# Reading a nanobody interface on the RNase P protein, one mutation at a time

## The surface the binder covers

The target is the protein component of ribonuclease P from Brevibacillus borstelensis, which partners with a catalytic RNA to trim precursor tRNAs. The binder is a nanobody, and both chains are numbered sequentially from their first residue.

Target sequence: MHRSHRLRKNEQFQEVFQKGNSAANKQFVLYSAKQEGQAAFRAGISVSKKIGNAVIRNRVKRLIREALSRLESKIPSGLDLIIIARPGVEAMSLDAIEQSLVHVMKRAKVIRQVPVQNHKRG

Starting binder sequence: QVQLQESGGGLVQAGGSLRLSCAASGQLYDILALGWFRQAPGKEREFVALIDTVYGRTYYADSVQGRFTISRDNAETTVYLQMNSLKPEDTAVYYCAAGGRMFGRAASEYVYWGQGTQVTVSS

Predicted starting complex, target first:
């Protein structure tokens, strides 16, 4: 995930928590809030300490960032997101993480229709 | 579906302490806040305290700040409200509640409710 898509400041996190809408599934909690402008989306990633040590948590963060990169075109501009990973995510593949993020983003109504995507390829 | 059951209410003298418990069961992954509300006779139900289920952050009404402590057990199935330095104005039915927002202080943000437990603080 490019640095321009990263939510970094503590104040930005607090604003999203205060103003944003929330959704959850077994693997993720997602907060979303509108930006004041229409810049590209920004995302902050928090990984629960229950998931593991720093090495494990950093790997999980990296996989989530890669999944967000894959989803970039499906995420509307003008949004700030916080993605909170829950226990169990550390055992998931990149593809499974991506699918779970799509699921929670649909629940949060922050993802556009999946274009040209067909679940039956094989 | 979430079920909440309070216990621990009773009669206590002013200045005393009481600990309420709330056992939570069911499908809890959509629950992002667990809270305590209270309703005194003739008054509206009011927010007392909450704990978020993600970071464990706690929030309190001004009227109880410094006297009450909300916590969860290690299994995260029970929520507690430790009430110290009790005053007659703390007399109320106390309700456990569960909701889908981490920082929700309004009763309307809570979907599941216990049946309540009476706390009576004598002067």
């Amino acid at each position: 995930m490019h640095r321009s898509h990263r939510l970094r400041k503590n104040e930005q996190f607090q604003e999203v928590f205060q103003k944003g809408n929330s959704a959850a599934n077994k693997q993720f909690v997602l907060y979303s809030a509108k930006q004041e402008g229409q810049a590209a989306f920004r995302a902050g990633i928090s990984v629960s300490k229950k998931i593991g040590n720093a090495v494990i948590r950093n790997r999980v963060k990296r996989l989530i960032r890669e999944a967000l990169s894959r989803l970039e075109s499906k995420i509307p501009s003008g949004l700030d997101l916080i993605i909170i990973a829950r226990p169990g995510v550390e055992a998931m593949s990149l593809d499974a993480i991506e699918q779970s993020l799509v699921h929670v983003m649909k629940r949060a109504k922050v993802i556009r229709q999946v274009p040209v995507q067909n679940h039956k390829r094989g | 579906q979430v079920q909440l059951q309070e216990s621990g209410g009773g009669l206590v003298q002013a200045g005393g302490s009481l600990r309420l418990s709330c056992a939570a069961s069911g499908q809890l992954y959509d629950i992002l806040a667990l809270g305590w509300f209270r309703q005194a006779p003739g008054k509206e139900r009011e927010f007392v305290a909450l704990i978020d289920t993600v970071y464990g952050r706690t929030y309190y009404a001004d009227s109880v700040q410094g006297r009450f402590t909300i916590s969860r057990d290690n299994a995260e199935t029970t929520v507690y409200l430790q009430m110290n330095s009790l005053k007659p104005e703390d007399t109320a039915v106390y309700y456990c509640a569960a909701g889908g927002r981490m920082f929700g202080r309004a009763a309307s943000e809570y979907v599941y409710w216990g049946q309540g437990t009476q706390v009576t603080v004598s002067s």

The covered surface is mixed. Target residues F17, V29, Y31 and I84 offer greasy and aromatic contacts, while N25, S46 and the positively charged K26, K50 and R86 make the surroundings polar. In the starting design, CDR1 uses Y29 against N25 and K26, L32 against V29, and D30 in a salt bridge with R107. In CDR2, V54 and Y55 meet I84, and Y55 also reaches F17 and S46. In CDR3, M102 and F103 cover F17, and R101 bonds to the backbone of G20. From the framework, E76 pairs with K50.

Every structure here is a model, and whether a mutation helps, hurts or leaves binding alone was likewise decided by computation, not by experiment. Each candidate is compared with the current lead, the best design so far.

## CDR1 and its neighbours in CDR2 and CDR3

What happens if Y29 in CDR1 becomes lysine and Y55 in CDR2 becomes methionine, as Y29K/Y55M?

Prediction: the modelled interface deteriorates, and the current lead stays. The lead's Y29 rests against target N25 and K26, with a backbone hydrogen bond to R86, while Y55 touches F17, S46 and I84 and hydrogen-bonds to S46. The candidate has no reliable modelled pose, so its new contacts can't be read. One likely problem is charge, since K29 would sit near K26 and R86, both positive. The pair doesn't show which mutation matters more.

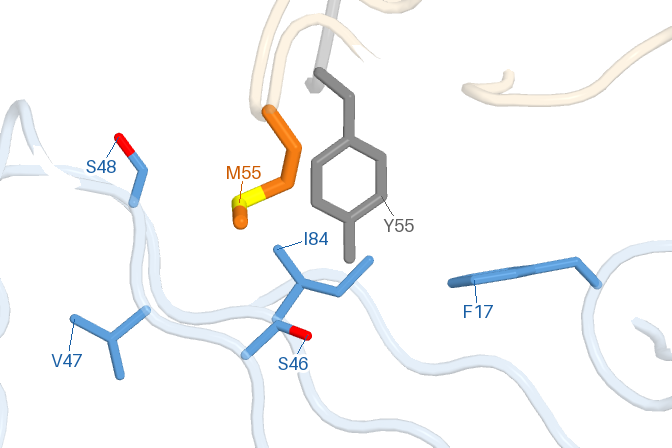
Close-up of Y55M, with the old side chain in gray, the new one in orange and target residues including F17, S46 and I84 in blue. Here and below, any dashes link polar atoms that lie close in one sampled model; only those that persist from model to model count as bonds in the text.

Can the greasy contacts be reshaped with L32I in CDR1 and F103L in CDR3?

Prediction: this candidate is less likely to bind, by the model, so neither mutation is kept. L32 sits against target V29, and F103 against F17. Both replacements remain nonpolar, but F103L gives up an aromatic ring, which may cost contact with F17. The model settles on no trustworthy arrangement, so the two effects can't be separated.

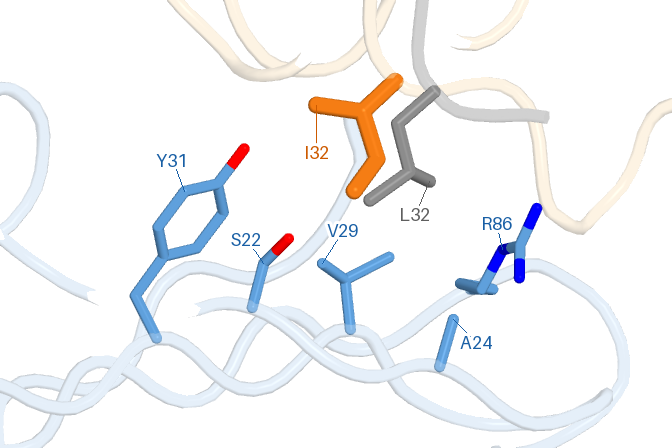
Close-up of L32I near target residues V29, Y31 and R86.

How much does the Y29 side chain matter on its own? Y29A trims it to a single methyl group.

Prediction: the candidate is expected to bind more weakly, and Y29 remains. Because nothing else changes, the loss belongs to this position. Alanine is probably too small to replace the tyrosine's contact with target N25 and K26, though without a dependable pose the new contacts stay unknown.

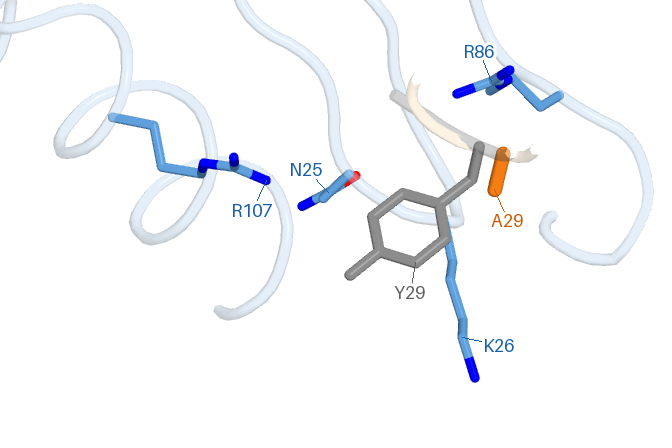
Close-up of Y29A, laid onto the earlier design's pose, near target residues N25, K26 and R86.

Does L32I fare differently beside R57Y, a CDR2 mutation that swaps a charge for an aromatic ring?

Prediction: the pair is predicted to destabilize the complex, and the lead is unchanged. L32 again starts against target V29, whereas R57 makes only marginal contact with Q14. Isoleucine is as greasy as leucine but branches differently, so shape may count here. That remains a guess, as the pose is unclear and R57Y could be responsible.

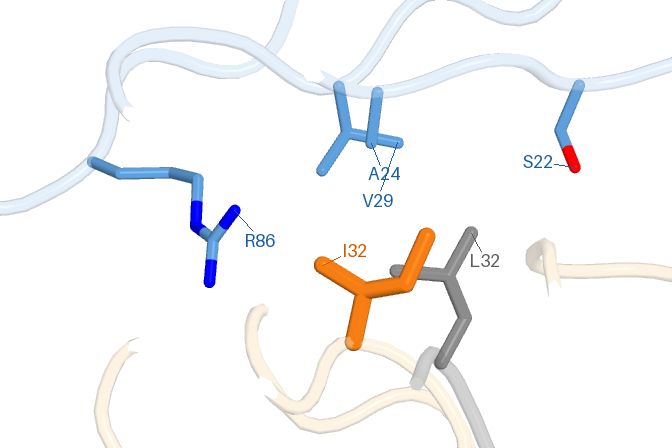
Close-up of L32I near target residues S22, A24, V29 and R86.

## Around the tip of CDR3

What if R101 in CDR3 gives up its long charged side chain for a short polar one, while CDR2 gains a methyl group, as G56A/R101N?

Prediction: the modelled interface improves, and both mutations carry forward. R101 had bonded to the backbone of target G20; N101 hydrogen-bonds to Y31 instead. A56, like G56, makes no steady contact. Elsewhere, V54 loses its contact with I84, and Y55 loses its contacts with F17 and S46, though it keeps a hydrogen bond to S46. A short amide may suit the spot near Y31, but the contact list alone doesn't account for the gain, and the two mutations aren't separated.

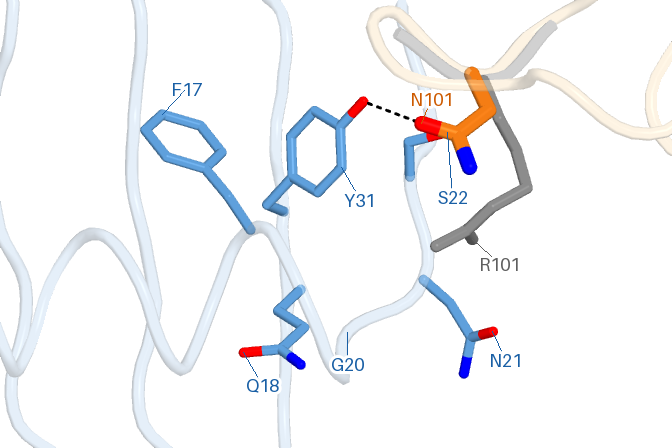
Close-up of R101N near target residues F17, G20 and Y31.

Can the current lead spare charge in CDR1 and CDR2 and take some on in CDR3, through D30S/R57N/G100K?

Prediction: the candidate is predicted to bind more tightly and becomes the current lead, with all three mutations kept. This happens even though D30S gives up the salt bridge with target R107. Position 57 has no steady contact before or after. K100 keeps the backbone hydrogen bond to S22 that G100 made, as a backbone bond can survive a side-chain change. The contacts don't explain the improvement, and no single mutation can claim it.

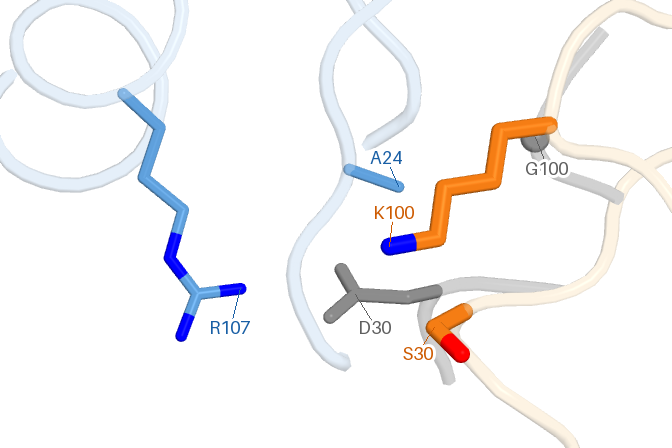
Close-up of G100K and D30S near target residues A24 and R107.

## The tyrosines of CDR1 and CDR2

How does the current lead respond to Y29D/Y55L, with an acid in CDR1 and a plain greasy side chain in CDR2?

Prediction: the modelled interface deteriorates sharply, and both tyrosines stay. Y29 still touches target N25 and K26, and Y55 hydrogen-bonds to S46 and rests on I84. Leucine can't make a side-chain hydrogen bond, which may be part of the cost. An acid near K26 and R86 might look attractive on charge alone, yet it doesn't rescue the pair. The pose is too uncertain to show why.

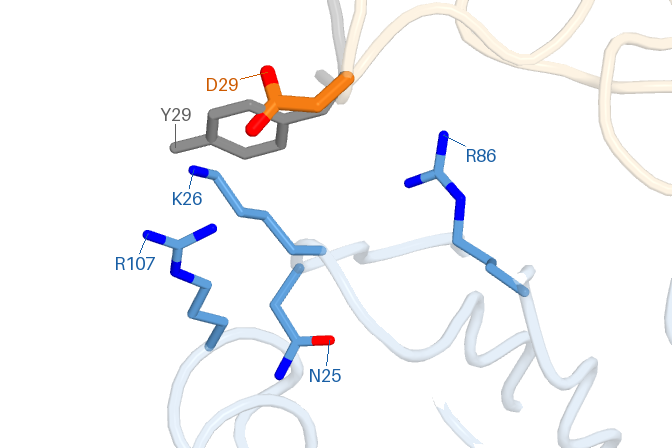
Close-up of Y29D near target residues N25, K26, R86 and R107.

Would gentler, still greasy swaps be tolerated, as in Y29F/L32I/F103I?

Prediction: this candidate is far less likely to bind, by the model, and is set aside. F29 keeps the ring of Y29 and loses only the hydroxyl. F103I removes a ring that lies against target F17 and Y31, so lost aromatic contact is a plausible contributor. With three mutations and no dependable pose, the blame can't be divided.

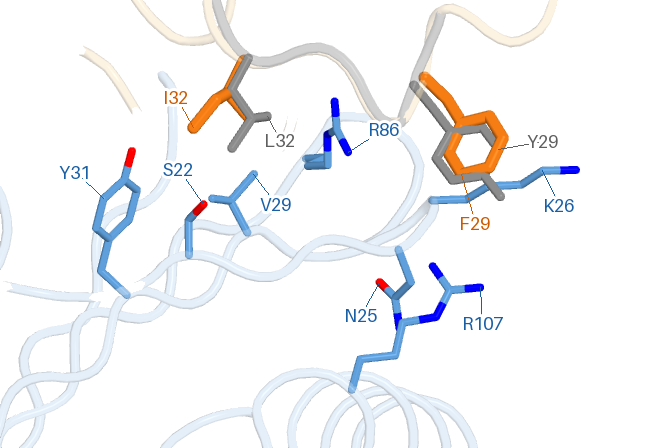
Close-up of Y29F and L32I, laid onto the earlier design's pose, near target residues N25, K26 and V29.

What about lysine at both tyrosines, with a slightly larger greasy residue between them in sequence, as Y29K/V54I/Y55K?

Prediction: the complex is predicted to be strongly destabilized, and the lead holds. V54 has only slight contact with target V29 and I84, so the tyrosines have more to lose. Two new positive charges near a surface carrying K26, K50 and R86 probably invite repulsion. The model gives no clear pose to confirm it.

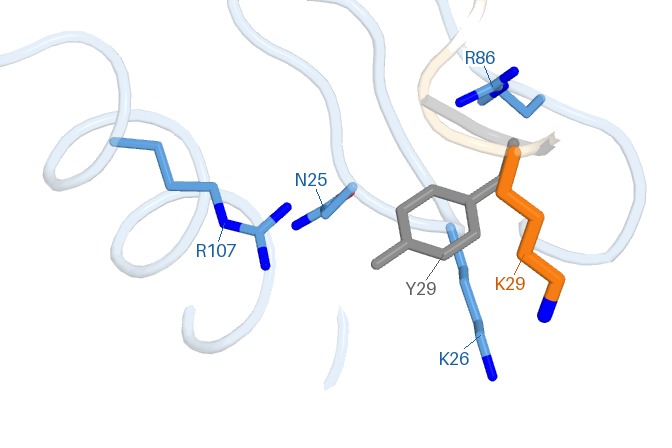
Close-up of Y29K, laid onto the earlier design's pose, near target residues N25, K26, R86 and R107.

## CDR3 positions 101 and 103

Does arginine work at position 101 in the current lead, with small changes beside it, as N57S/N101R/F103Y?

Prediction: the candidate is expected to bind much more weakly, so N57, N101 and F103 stay. R101 actually reaches more partners, bonding to the backbones of target F17, Q18 and G20, but it loses the hydrogen bond to Y31. Y103 stays against F17 and gives up Y31. Position 57 touches nothing steadily in either version. Loss of the Y31 contacts may contribute, but the contacts don't fully explain so large a drop.

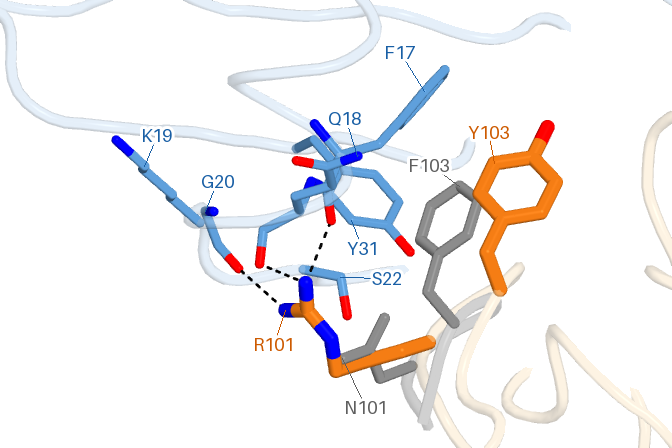
Close-up of N101R and F103Y near target residues F17, Q18, G20 and Y31.

Could an aromatic side chain serve at the same position, with N101Y alone?

Prediction: the modelled interface becomes much worse, and N101 is retained. This drop can be assigned to the one mutation. Asparagine hydrogen-bonds to target Y31; tyrosine is far bulkier and may not fit in its place. No reliable pose shows where it would go.

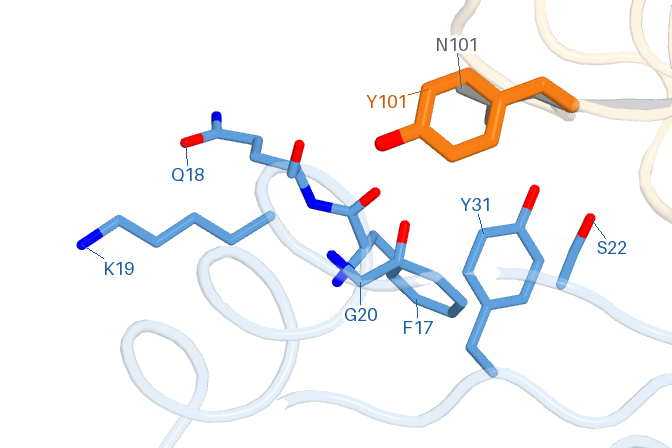
Close-up of N101Y, laid onto the earlier design's pose, near target residues F17, G20 and Y31.

## The CDR1 contact with N25

What does leucine do at position 29, as the single mutation Y29L?

Prediction: the candidate is predicted to bind more tightly, and Y29L joins the current lead. L29 keeps contact with target N25 but drops K26 and the backbone bond to R86. Meanwhile Y55 shifts: it now touches S48, its backbone bonds to K50, and its side chain bonds to the backbone of A85, replacing the bond to S46. The salt bridge from E76 to K50 and the contact from M102 to F17 disappear. Leucine is nonpolar and bulkier than alanine, which may let it hold the N25 contact while Y55 finds new partners.

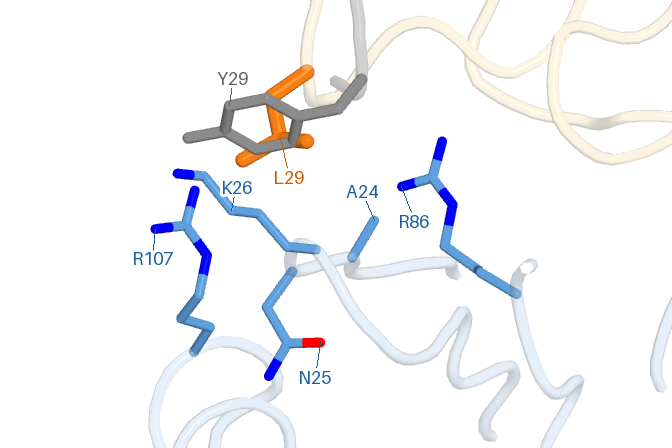
Close-up of Y29L near target residues N25, K26 and R86.

## The CDR2 tyrosine and its surroundings

Can Y55 lose just its hydroxyl if a neighbour gains a charge, as in Y55F/A56D/G99A?

Prediction: the modelled interface deteriorates, and the lead stands. D56 does form a salt bridge with target K50. But Y55 had touched S48, K50, I51 and I84, and F55 keeps only S48 and I84. The hydrogen bond to the backbone of A85 goes, as expected without a hydroxyl, and so does the backbone bond to K50. N101 also loses its bond to the backbone of F17, while L29 regains K26 and R86. On balance the new charge pair doesn't appear to compensate, though the three mutations can't be fully untangled.

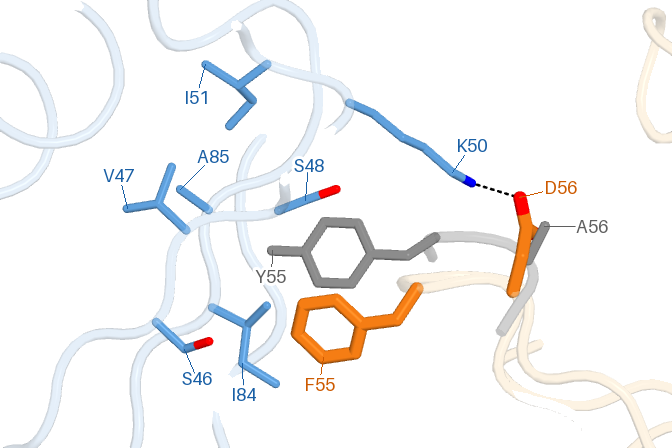
Close-up of Y55F and A56D near target residues S48, K50, I84 and A85.

Does Y55F do better alongside S30D and N101R, which restore two side chains from the starting design?

Prediction: the complex is predicted to be greatly destabilized, and none of the three is adopted. S30 had no steady contact to lose. Y55 and N101 had more, with N101 bonding to target Y31 and to the backbone of F17. Removing the hydroxyl at 55 and the amide at 101 probably costs hydrogen bonds, but the absence of a clear pose leaves their shares open.

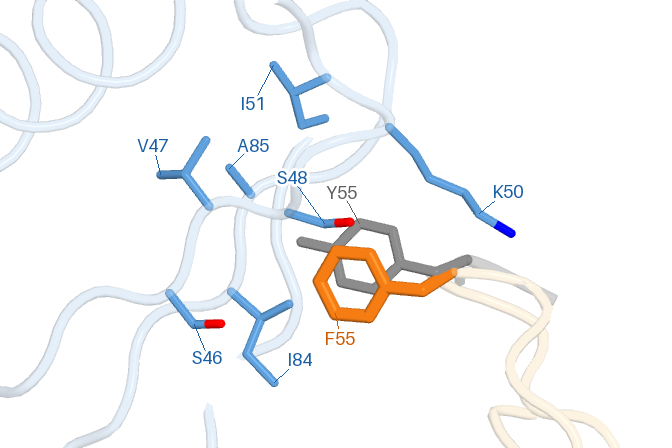
Close-up of Y55F, laid onto the earlier design's pose, near target residues S48, K50, I84 and A85.

And if Y55 alone becomes lysine, as Y55K?

Prediction: the candidate is far less likely to bind, by the model, and Y55 stays. Here the loss belongs to a single mutation. Lysine has no aromatic ring and would bring a positive charge close to target K50, so repulsion is a reasonable inference, even though the pose itself can't be trusted.

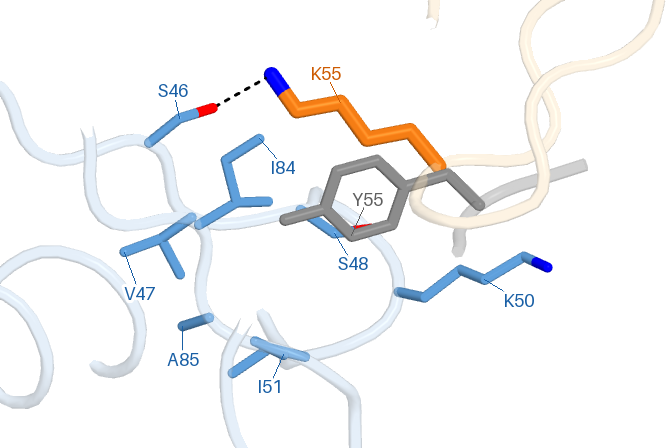
Close-up of Y55K near target residues S48, K50, I51 and A85.

## What this target wants from a binder

The best design overall is the last current lead, carrying Y29L/D30S/G56A/R57N/G100K/R101N. It is predicted to bind far more tightly than the starting design, with moderate confidence in its modelled interface.

Final binder sequence: QVQLQESGGGLVQAGGSLRLSCAASGQLLSILALGWFRQAPGKEREFVALIDTVYANTYYADSVQGRFTISRDNAETTVYLQMNSLKPEDTAVYYCAAGKNMFGRAASEYVYWGQGTQVTVSS

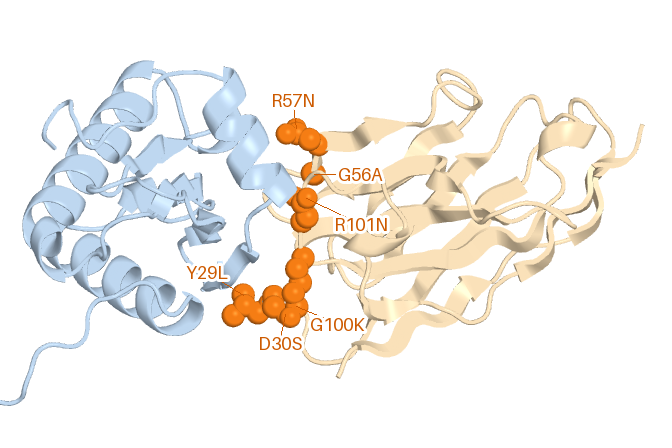
The whole final complex, with the target in pale blue, the binder in pale orange and the side chains that differ from the start as orange spheres.

The predictions favor tyrosine at position 55 above all. Its ring and hydroxyl together serve the patch formed by target S48, K50, I51, I84 and A85. Lysine alone is predicted to be very damaging there, and methionine, leucine and phenylalanine all appear in losing combinations.

Position 29 favors a nonpolar side chain with enough bulk to meet N25. Leucine improves the prediction and alanine weakens it, although they were tried in different backgrounds. Lysine, aspartate and phenylalanine lost only in company, so their own effects are uncertain.

Position 101 favors a short polar side chain that can hydrogen-bond to Y31 and the backbone of F17. Tyrosine alone is strongly disfavored; arginine looks poor too, but was never isolated. Nearby, the predictions favor keeping F103 against F17 and L32 against V29, since every combination that altered them lost.

The broader advice is to avoid adding positive charge near K26, K50 and R86, and not to count contacts as if they were all equal. Losing the salt bridge to R107 came with a predicted gain, and winning one to K50 came with a predicted loss.